Designing a minibinder for a yeast FAD synthase, one variant at a time

The target is flavin adenine dinucleotide synthase from the yeast family Saccharomycetaceae, possibly a single domain of it. The enzyme makes FAD from FMN and ATP.

Target sequence: MQLSKAAEMCYEITNSYLHIDQKSQIIASTQEAIRLTRKYLLSEIFVRWSPLNGEISFSYNGGKDCQVLLLLYLSCLWEYFFIKAQNSQFDFEFQSFPMQRLPTVFIDQEETFPTLENFVLETSERYCLSLYESQRQSGASVNMADAFRDFIKIYPETEAIVIGIRHTDPFGEALKPIQRTDSNWPDFMRLQPLLHWDLTNIWSFLLYSNEPICGLYGKGFTSIGGINNSLPNPHLRKDSNNPALHFEWEIIHAFGKDAEGERSSAINTSPISVVDKERFSKYHDNYYPGWYLVDDTLERAGRIKN

The binder is a minibinder of 70 residues, and each variant below is compared with the best design so far.

Starting design: MTPEEEAEKEYEEVKENLEKAKTLREKVLLAIDFALFVRKLVAESGVKSFYRKYRFNIDGKEYEQIFYLR

Structure prediction before any mutation:
Amino acid sequence: MQLSKAAEMCYEITNSYLHIDQKSQIIASTQEAIRLTRKYLLSEIFVRWSPLNGEISFSYNGGKDCQVLLLLYLSCLWEYFFIKAQNSQFDFEFQSFPMQRLPTVFIDQEETFPTLENFVLETSERYCLSLYESQRQSGASVNMADAFRDFIKIYPETEAIVIGIRHTDPFGEALKPIQRTDSNWPDFMRLQPLLHWDLTNIWSFLLYSNEPICGLYGKGFTSIGGINNSLPNPHLRKDSNNPALHFEWEIIHAFGKDAEGERSSAINTSPISVVDKERFSKYHDNYYPGWYLVDDTLERAGRIKN
Amino acid sequence: MTPEEEAEKEYEEVKENLEKAKTLREKVLLAIDFALFVRKLVAESGVKSFYRKYRFNIDGKEYEQIFYLR
Repeated sequence: MQLSKAAEMCYEITNSYLHIDQKSQIIASTQEAIRLTRKYLLSEIFVRWSPLNGEISFSYNGGKDCQVLLLLYLSCLWEYFFIKAQNSQFDFEFQSFPMQRLPTVFIDQEETFPTLENFVLETSERYCLSLYESQRQSGASVNMADAFRDFIKIYPETEAIVIGIRHTDPFGEALKPIQRTDSNWPDFMRLQPLLHWDLTNIWSFLLYSNEPICGLYGKGFTSIGGINNSLPNPHLRKDSNNPALHFEWEIIHAFGKDAEGERSSAINTSPISVVDKERFSKYHDNYYPGWYLVDDTLERAGRIKN
Repeated sequence: MTPEEEAEKEYEEVKENLEKAKTLREKVLLAIDFALFVRKLVAESGVKSFYRKYRFNIDGKEYEQIFYLR
């Protein structure tokens, strides 16, 4: 798919969510979260840094949070180039979408699941990402600041990096939407327009989008790190005495094939790799999907702390 | 208000919104988001037990969501 088509599709998805009139409390909350993210991107970020000249790179790792932000970022790029220019809100004239590929960076900190790696490759193709992948020796881990330092050496025009971090992430509470790196980091602006999102917002938008999400989320993961420190969330383990959660799947499954001219409304999870299928067969594989977890305080319960 | 009363209030609003929703995609989202709402409500309230069953009619089919915390 061309980047212009991906951006247009993301704009249509985002705009349709914003125009839902018959809204629950979660829909209303998610619309507010989208509006604030759009305000940061359109009114502050794209005014200060150009998406065209290598000044901005998108930090992408295939996780749910950066997936939401990627869809919104592409939506805002479409709006920025075609709609905002047409309304004379921006001082330039583009007659066509001027980007061919989205500058992106994947920081490979530690060995991760093949399922996630395959998903990152799939999404790179789907959304036309120009993906820089940091170098890591097999079996090692990498310091984030050092990995970004290497990236900046290769792409010295980079002034800002878009990051899908939320206030509920570790050390995330005091972060600001636009914030310079710390003094022991390479010098760039951290662009963090997703900070205010909670898990209900994340899942509501992703499930609505019907865009692909990493298949590990369908296996009970809610936070995906390395192979050796990430497990399915223990709070999602199926209990034979808890039948309620499977009825939600019947609703989603029943409607997955009905929309003529639309994608299936079934959850679009990426395939689980053969290697990961065997790995999971050695566990209790009776977990509810990751989108059943909405308590932000439990989001990382499947992660093993050092 | 108890979590059960708050969930019931939201359930009645969702049923009203389902009758007015224009597309199947919106109706499915309303049902999904209700489930997200109840789970968040139970988590934030700190209650030790919760048991409620909710029925939805979506385009002539009846669906059930059951929430169970012990």

The site on the target mixes helices and loops. Its helices supply Tyr17, Gln25, Ile26, Ile27, Thr200, Trp203, Ser204, Leu207 and Tyr208. Its loops supply Ile20 to Ser24, Asp198, Leu245 to Trp249, Val294 and Asp295. It is therefore greasy in places, polar in others, and acidic at Asp198 and Asp295. The starting binder meets it mostly with its second helix, helped by the first helix and a strand near the end of the chain. Both the structures and the binding outcomes here are computed from models, not measured.

Problem: What verdict would you give I66A for binding the target?

Solution: Favourable; binding is predicted to go up, and the variant becomes the best design so far. Binder residue 66 lies on the second strand. Ile66 only grazes the target's Phe247, and Ala66 only grazes His246. Elsewhere, the binder's Glu10 loses a hydrogen bond to the backbone of Gln25, and its Tyr63 leaves Ala254. Little is given up at position 66 itself, but the contacts don't explain the gain.

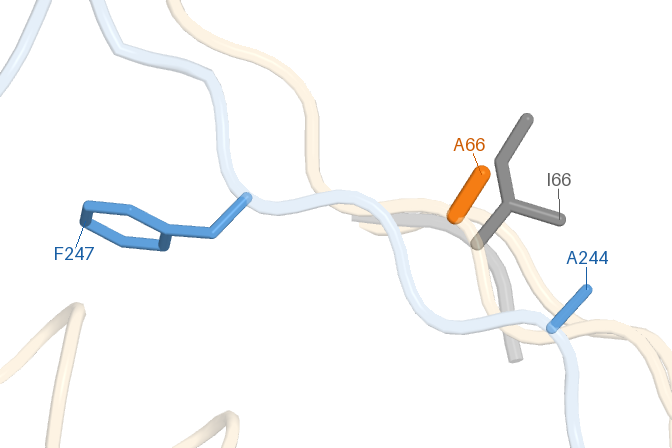
I66A in close-up, with the old side chain gray, the new one orange, and the target's Ala244 and Phe247 blue. Here and below, any dashes link polar atoms that lie close in one sampled model; the discussion ignores those that don't recur across predictions.

Problem: Would one anticipate the variant L29I + L30R + E64D to bind the target less well than the best design so far?

Solution: Yes, much weaker binding is predicted, and the best design so far stands. Leu29, on the second helix, nestles against the target's Tyr17, Ile27 and Tyr208. Its neighbour Leu30 rests on Ile27, while Glu64 on the second strand just brushes Glu248. With the mutations, the model finds no placement it can trust. A charged Arg30 is probably a poor partner for greasy Ile27, but the three mutations came together and can't be judged apart.

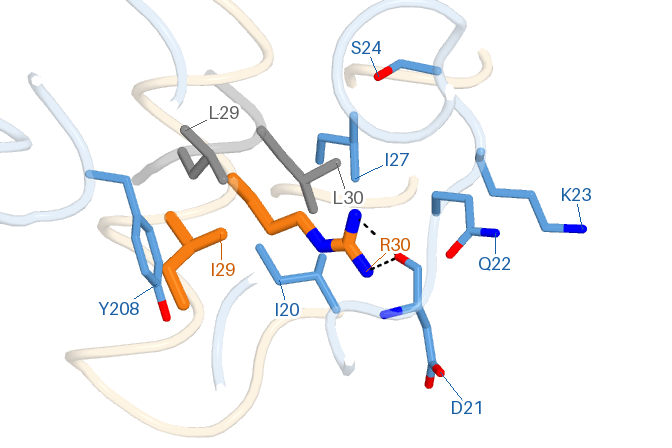
L29I and L30R in close-up, with the target's Ile20, Asp21, Gln22, Lys23, Ser24, Ile27 and Tyr208.

Problem: Is binding to the target worse or better with R25Q + L29V + R39K?

Solution: Much worse, by prediction, so this variant is dropped. All three positions are on the second helix. Arg25 hydrogen-bonds to the backbone of the target's Tyr208 and Ser209 and lies against Tyr208 and Phe255. Leu29 fills its place beside Tyr17, Ile27 and Tyr208, and Arg39 touches Leu245 and Tyr292. No reliable pose emerges for the variant. Gln25 is shorter and uncharged, and Val29 is smaller, so both may hold less well, though the set doesn't show which mutation matters.

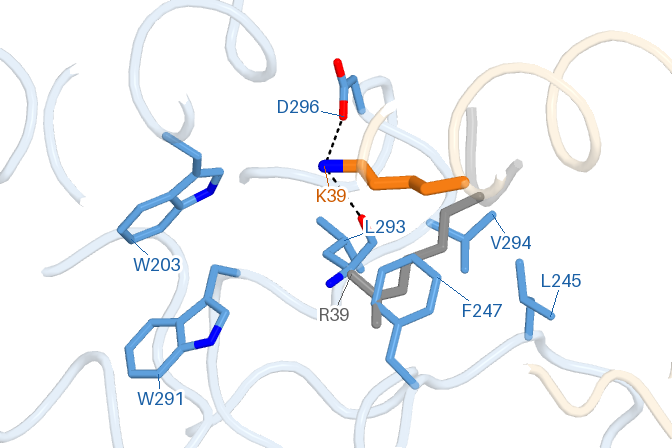
R39K in close-up, with the target's Trp203, Leu245, Phe247, Trp291, Leu293, Val294 and Asp296.

Problem: How should the Q65V variant be ranked against the best design so far in binding the target?

Solution: Far below it, according to the prediction, and the mutation is not kept. Gln65, on the second strand, lies against the target's Phe247. With Val65 the model no longer places the binder dependably, so there are no new contacts to read. One modest contact is too little to explain so large a drop.

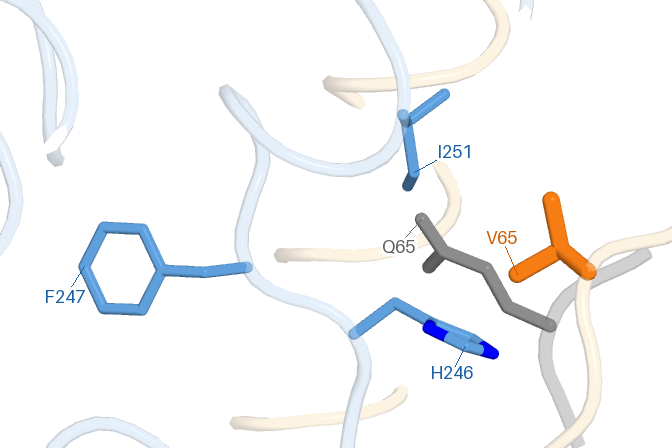
Q65V in close-up, with the target's His246, Phe247 and Ile251.

Problem: I am working through a panel of designs and would really appreciate your view: does R25W make the binder stick better to the target?

Solution: No, it is predicted to make binding much worse, and Arg25 stays. This mutation stands alone, so the drop belongs to it. Arg25 holds the backbone of the target's Tyr208 and Ser209 by hydrogen bonds and covers Tyr208 and Phe255. Trp25 leaves the model without a credible pose. The likely reason is that Trp, bulky and uncharged, is a poor stand-in for Arg's polar contacts.

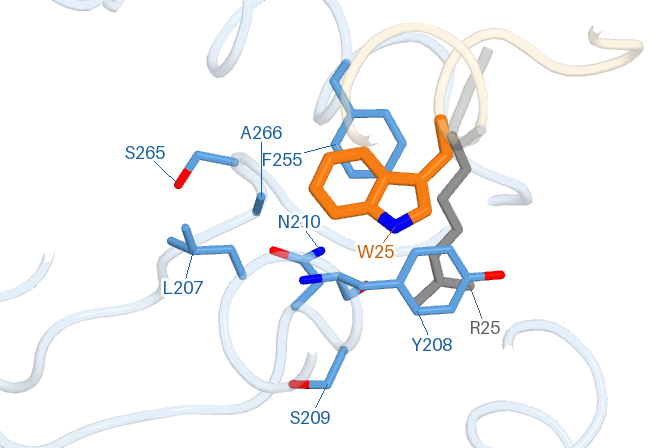
R25W in close-up, the variant laid onto the earlier design's pose, with the target's Leu207, Tyr208, Ser209, Asn210, Phe255, Ser265 and Ala266.

Problem: If we introduced T23L + V42I + Y68F, should we expect the binder to improve?

Solution: No, expect a steep decline; the best design so far is unchanged. Thr23, in the loop between the helices, and Val42, on the second helix, have no lasting contact with the target. Tyr68, on the second strand, skims Ala244, and Phe68 would lack its hydroxyl. The variant has no trustworthy pose, and the earlier contacts don't explain such a large loss.

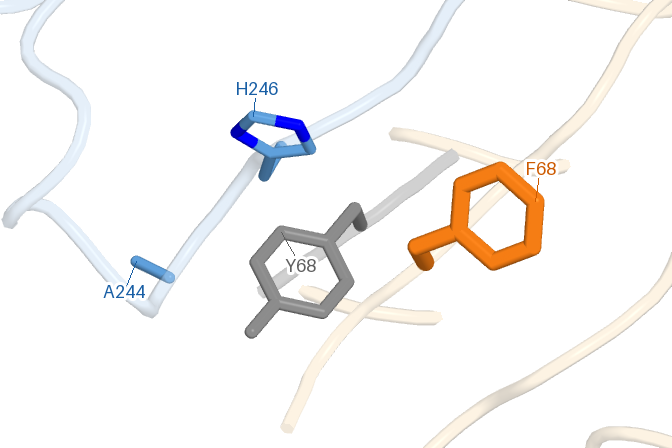
Y68F in close-up, with the target's Ala244 and His246.

Problem: What verdict would you give D33I + F37M + Y68V for binding the target?

Solution: Unfavourable; binding is predicted to go down, and the variant is set aside. On the second helix, Asp33 touches the target's Ile26 and hydrogen-bonds to Ser204. Ile33 instead spreads over Ile26, Ile27 and Ser204. Met37 sits more firmly on Ile26 than Phe37 did, and Val68 skims His246, Phe247 and Glu248. The whole binder shifts, and the binder's Asn17 and Arg25 lose hydrogen bonds to the backbone of Lys23 and Tyr208. Ile33 can't replace Asp33's hydrogen bond, which may contribute, but the mutations aren't separated.

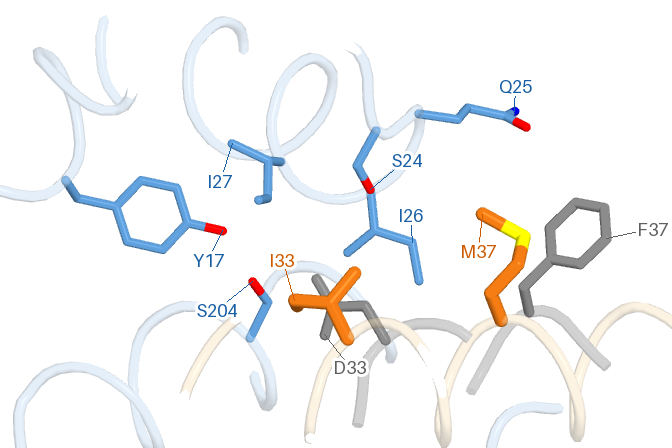
D33I and F37M in close-up, with the target's Tyr17, Ser24, Gln25, Ile26, Ile27 and Ser204.

Problem: Would one anticipate the variant N17D + A21T + L36F to bind the target less well than the best design so far?

Solution: Yes, far weaker binding is predicted, and nothing is carried forward. On the first helix, Asn17 touches the target's Gln22 and hydrogen-bonds to the backbone of Lys23; Asp17 keeps only Gln22. Residue 21, in the loop, skims Gln22 either way. On the second helix, Leu36 meets Trp203, Ser204 and Val294, whereas Phe36 lands on Ile26 and Trp249. The binder's Asp33 gains a hydrogen bond to Ser24, but Lys40 leaves Thr200. Losing the partners of Leu36 may hurt, though no single mutation can be blamed.

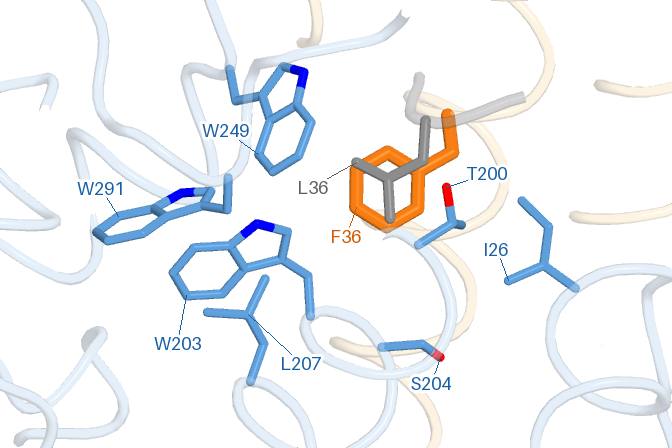
L36F in close-up, with the target's Ile26, Thr200, Trp203, Ser204, Leu207, Trp249 and Trp291.

Problem: Is binding to the target worse or better with K20R + V28A + K40M?

Solution: Worse, by prediction, so the best design so far remains. Residue 20, on the first helix, rests on the target's Gln22 as either Lys or Arg. On the second helix, Val28 skims Ile251, while Ala28 sits on Phe255. Lys40 forms a salt bridge with Asp198 and covers Thr200; Met40 merely brushes Thr200 and Val294. Met has no charge to pair with Asp198, a plausible reason for the decline, though K40M was not tried alone.

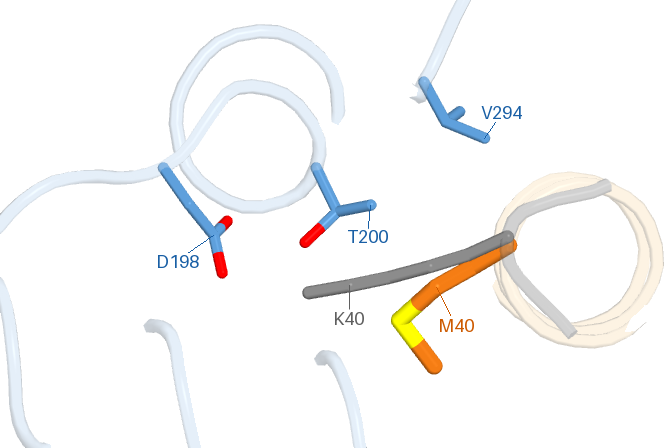
K40M in close-up, with the target's Asp198, Thr200 and Val294.

Problem: How should the L29M variant be ranked against the best design so far in binding the target?

Solution: Far below it, the prediction says, and Leu29 is retained. Here the mutation is isolated. Leu29 sits among the target's Tyr17, Ile27 and Tyr208, and with Met29 the model can't settle the binder convincingly. Met is greasy too, so the side chain's shape probably matters here as well as its polarity.

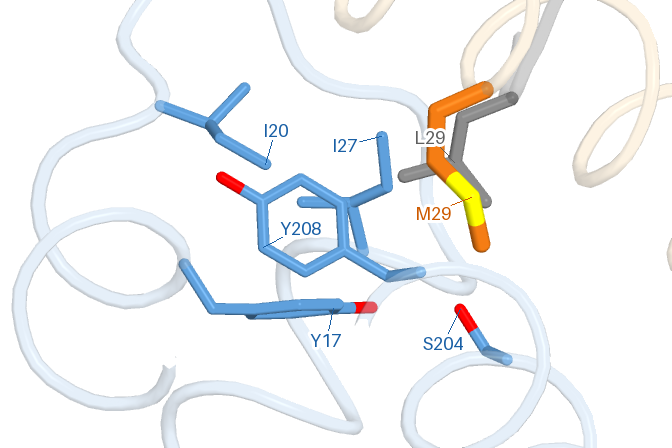
L29M in close-up, with the target's Tyr17, Ile20, Ile27, Ser204 and Tyr208.

Problem: I am working through a panel of designs and would really appreciate your view: does A66R make the binder stick better to the target?

Solution: No, it is predicted to make binding worse, and Ala66 stays. Ala66 barely reaches the target's His246. Arg66 looks busier: it pairs backbone to backbone with Phe247 and forms a salt bridge with Glu248, and the binder's Ile32 also gains Trp249. These added contacts don't explain the decline, and they show that a richer list of contacts need not mean a better prediction.

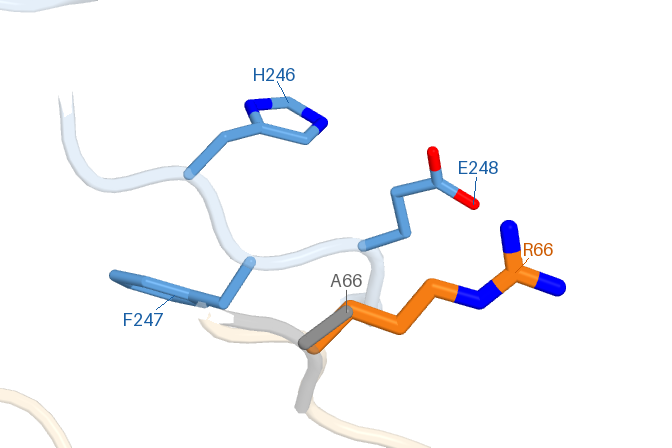
A66R in close-up, with the target's His246, Phe247 and Glu248.

Problem: If we introduced N17M + L36F + A43N, should we expect the binder to improve?

Solution: Yes, a large improvement is expected, and all three mutations are carried forward. Met17 gives up Asn17's hydrogen bond to the backbone of the target's Lys23 but covers Gln22, Lys23 and Ser24. Phe36 keeps Trp203, Ser204 and Val294 and adds Thr200. Asn43, on the second helix, hydrogen-bonds to Asp295, which Ala43 only skimmed. The binder's Arg39 also gains a hydrogen bond to the backbone of Tyr292. The larger nonpolar side chains at 17 and 36 probably help by covering more of the target, but the credit is shared. L36F also appeared in a variant that fell sharply, so its effect seems to depend on its companions.

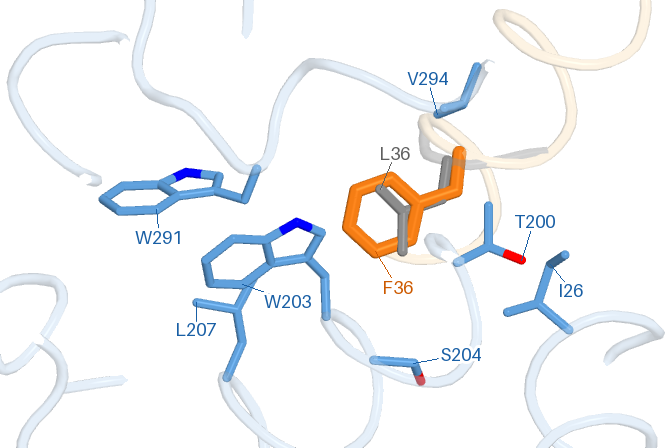
L36F in close-up, with the target's Ile26, Thr200, Trp203, Ser204, Leu207, Trp291 and Val294.

Problem: What verdict would you give M17N + A66I + Y68R for binding the target?

Solution: Unfavourable; binding is predicted to go down sharply, and the variant is rejected. Two of these mutations restore starting residues. Asn17 regains the hydrogen bond to the backbone of the target's Lys23 but otherwise touches only Gln22. Ile66 skims His246, just as Ala66 did, and Arg68 skims Ala244 and His246. The binder's Arg25 loses its hydrogen bond to the backbone of Ser209. Asn17's smaller, more polar side chain may cover less of the target, but the three effects are not separated.

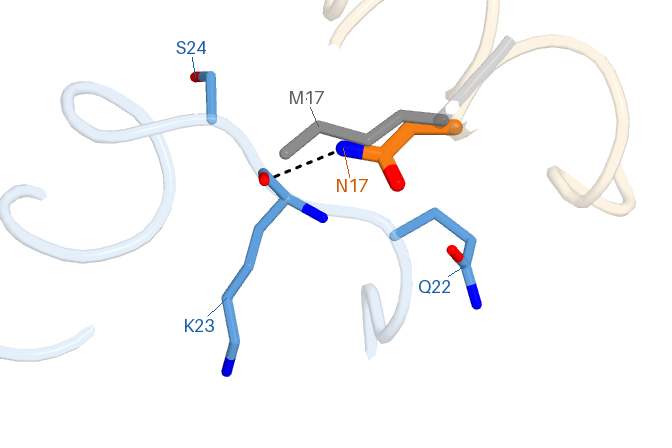
M17N in close-up, with the target's Gln22, Lys23 and Ser24.

Problem: Would one anticipate the F67I variant to bind the target less well than the best design so far?

Solution: No, comparable binding is predicted, and the mutation is not carried forward. Phe67, on the second strand, lies on the target's Leu245, which Ile67 only brushes. Meanwhile the binder's Phe36 gains Leu207 and loses Ser204. The contact made by Phe67 is apparently not critical.

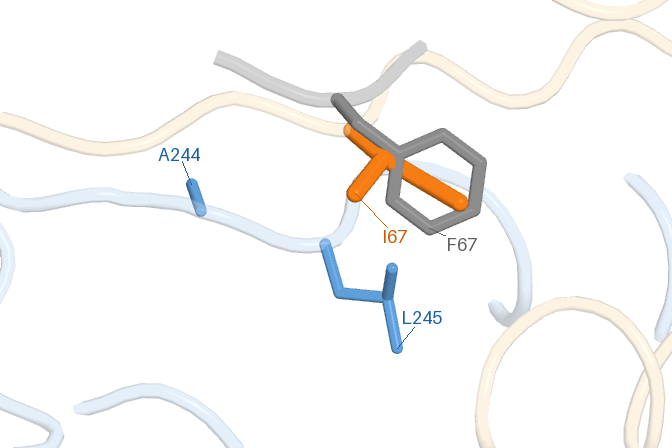
F67I in close-up, with the target's Ala244 and Leu245.

Problem: Is binding to the target worse or better with V28L + R39A + Q65V?

Solution: Better, by prediction, and the variant becomes the best design so far. Val28 sits on the target's Ala254 and Phe255, but Leu28 has no steady partner. Arg39 touches Leu245, Tyr292 and Val294 and hydrogen-bonds to the backbone of Tyr292; the small Ala39 keeps Val294 and meets Phe247. Gln65 skims Phe247 and Ile251, and Val65 touches nothing lasting. The binder's Leu69 gains Leu245. More contacts are lost than won, so they don't explain the gain. Q65V failed badly alone in an earlier design, so its effect too seems to depend on its surroundings.

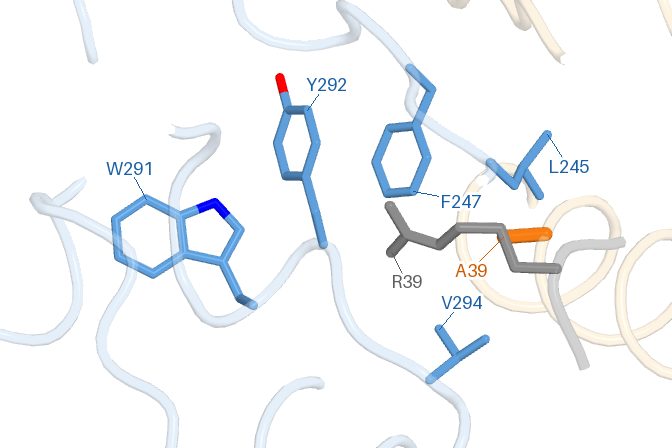
R39A in close-up, with the target's Leu245, Phe247, Trp291, Tyr292 and Val294.

This last variant is the best overall, and it is predicted to bind far better than the starting design. It carries N17M, V28L, L36F, R39A, A43N, Q65V and I66A.

Final design: MTPEEEAEKEYEEVKEMLEKAKTLREKLLLAIDFAFFVAKLVNESGVKSFYRKYRFNIDGKEYEVAFYLR

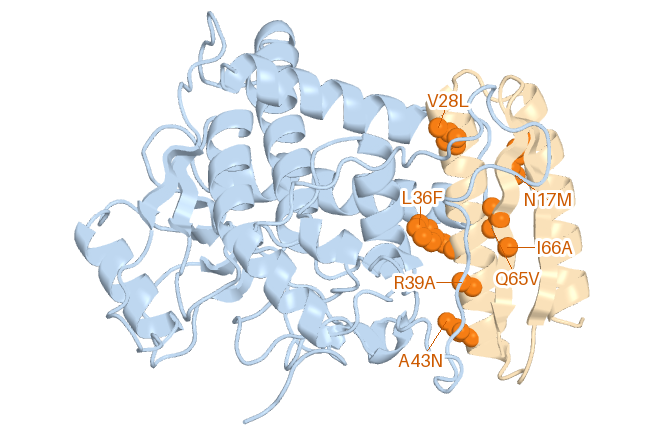
The whole final complex, with the target pale blue, the binder pale orange, and the side chains that differ from the start shown as orange spheres.

What does this target want from a binder? The predictions favor a second helix that carries most of the interface. Leu29 is best left alone: Met failed by itself, and Ile and Val failed in company. Arg25 also deserves keeping, since Trp failed alone and Gln failed within a set. Position 36 favors a large aromatic such as Phe over Thr200, Trp203 and Val294, given suitable companions. Position 17 appears to favor a long nonpolar side chain such as Met, though it was never tested alone. Asp33, which hydrogen-bonds to Ser204, and Lys40, which pairs with Asp198, look worth preserving, on evidence from grouped mutations only. On the strand, position 66 favors a small Ala over Ile or a charged Arg, and position 67 tolerates change. Avoid disturbing Leu29 or Arg25, avoid judging a mutation by its contacts alone, and retest mutations such as Q65V and L36F when the design around them changes.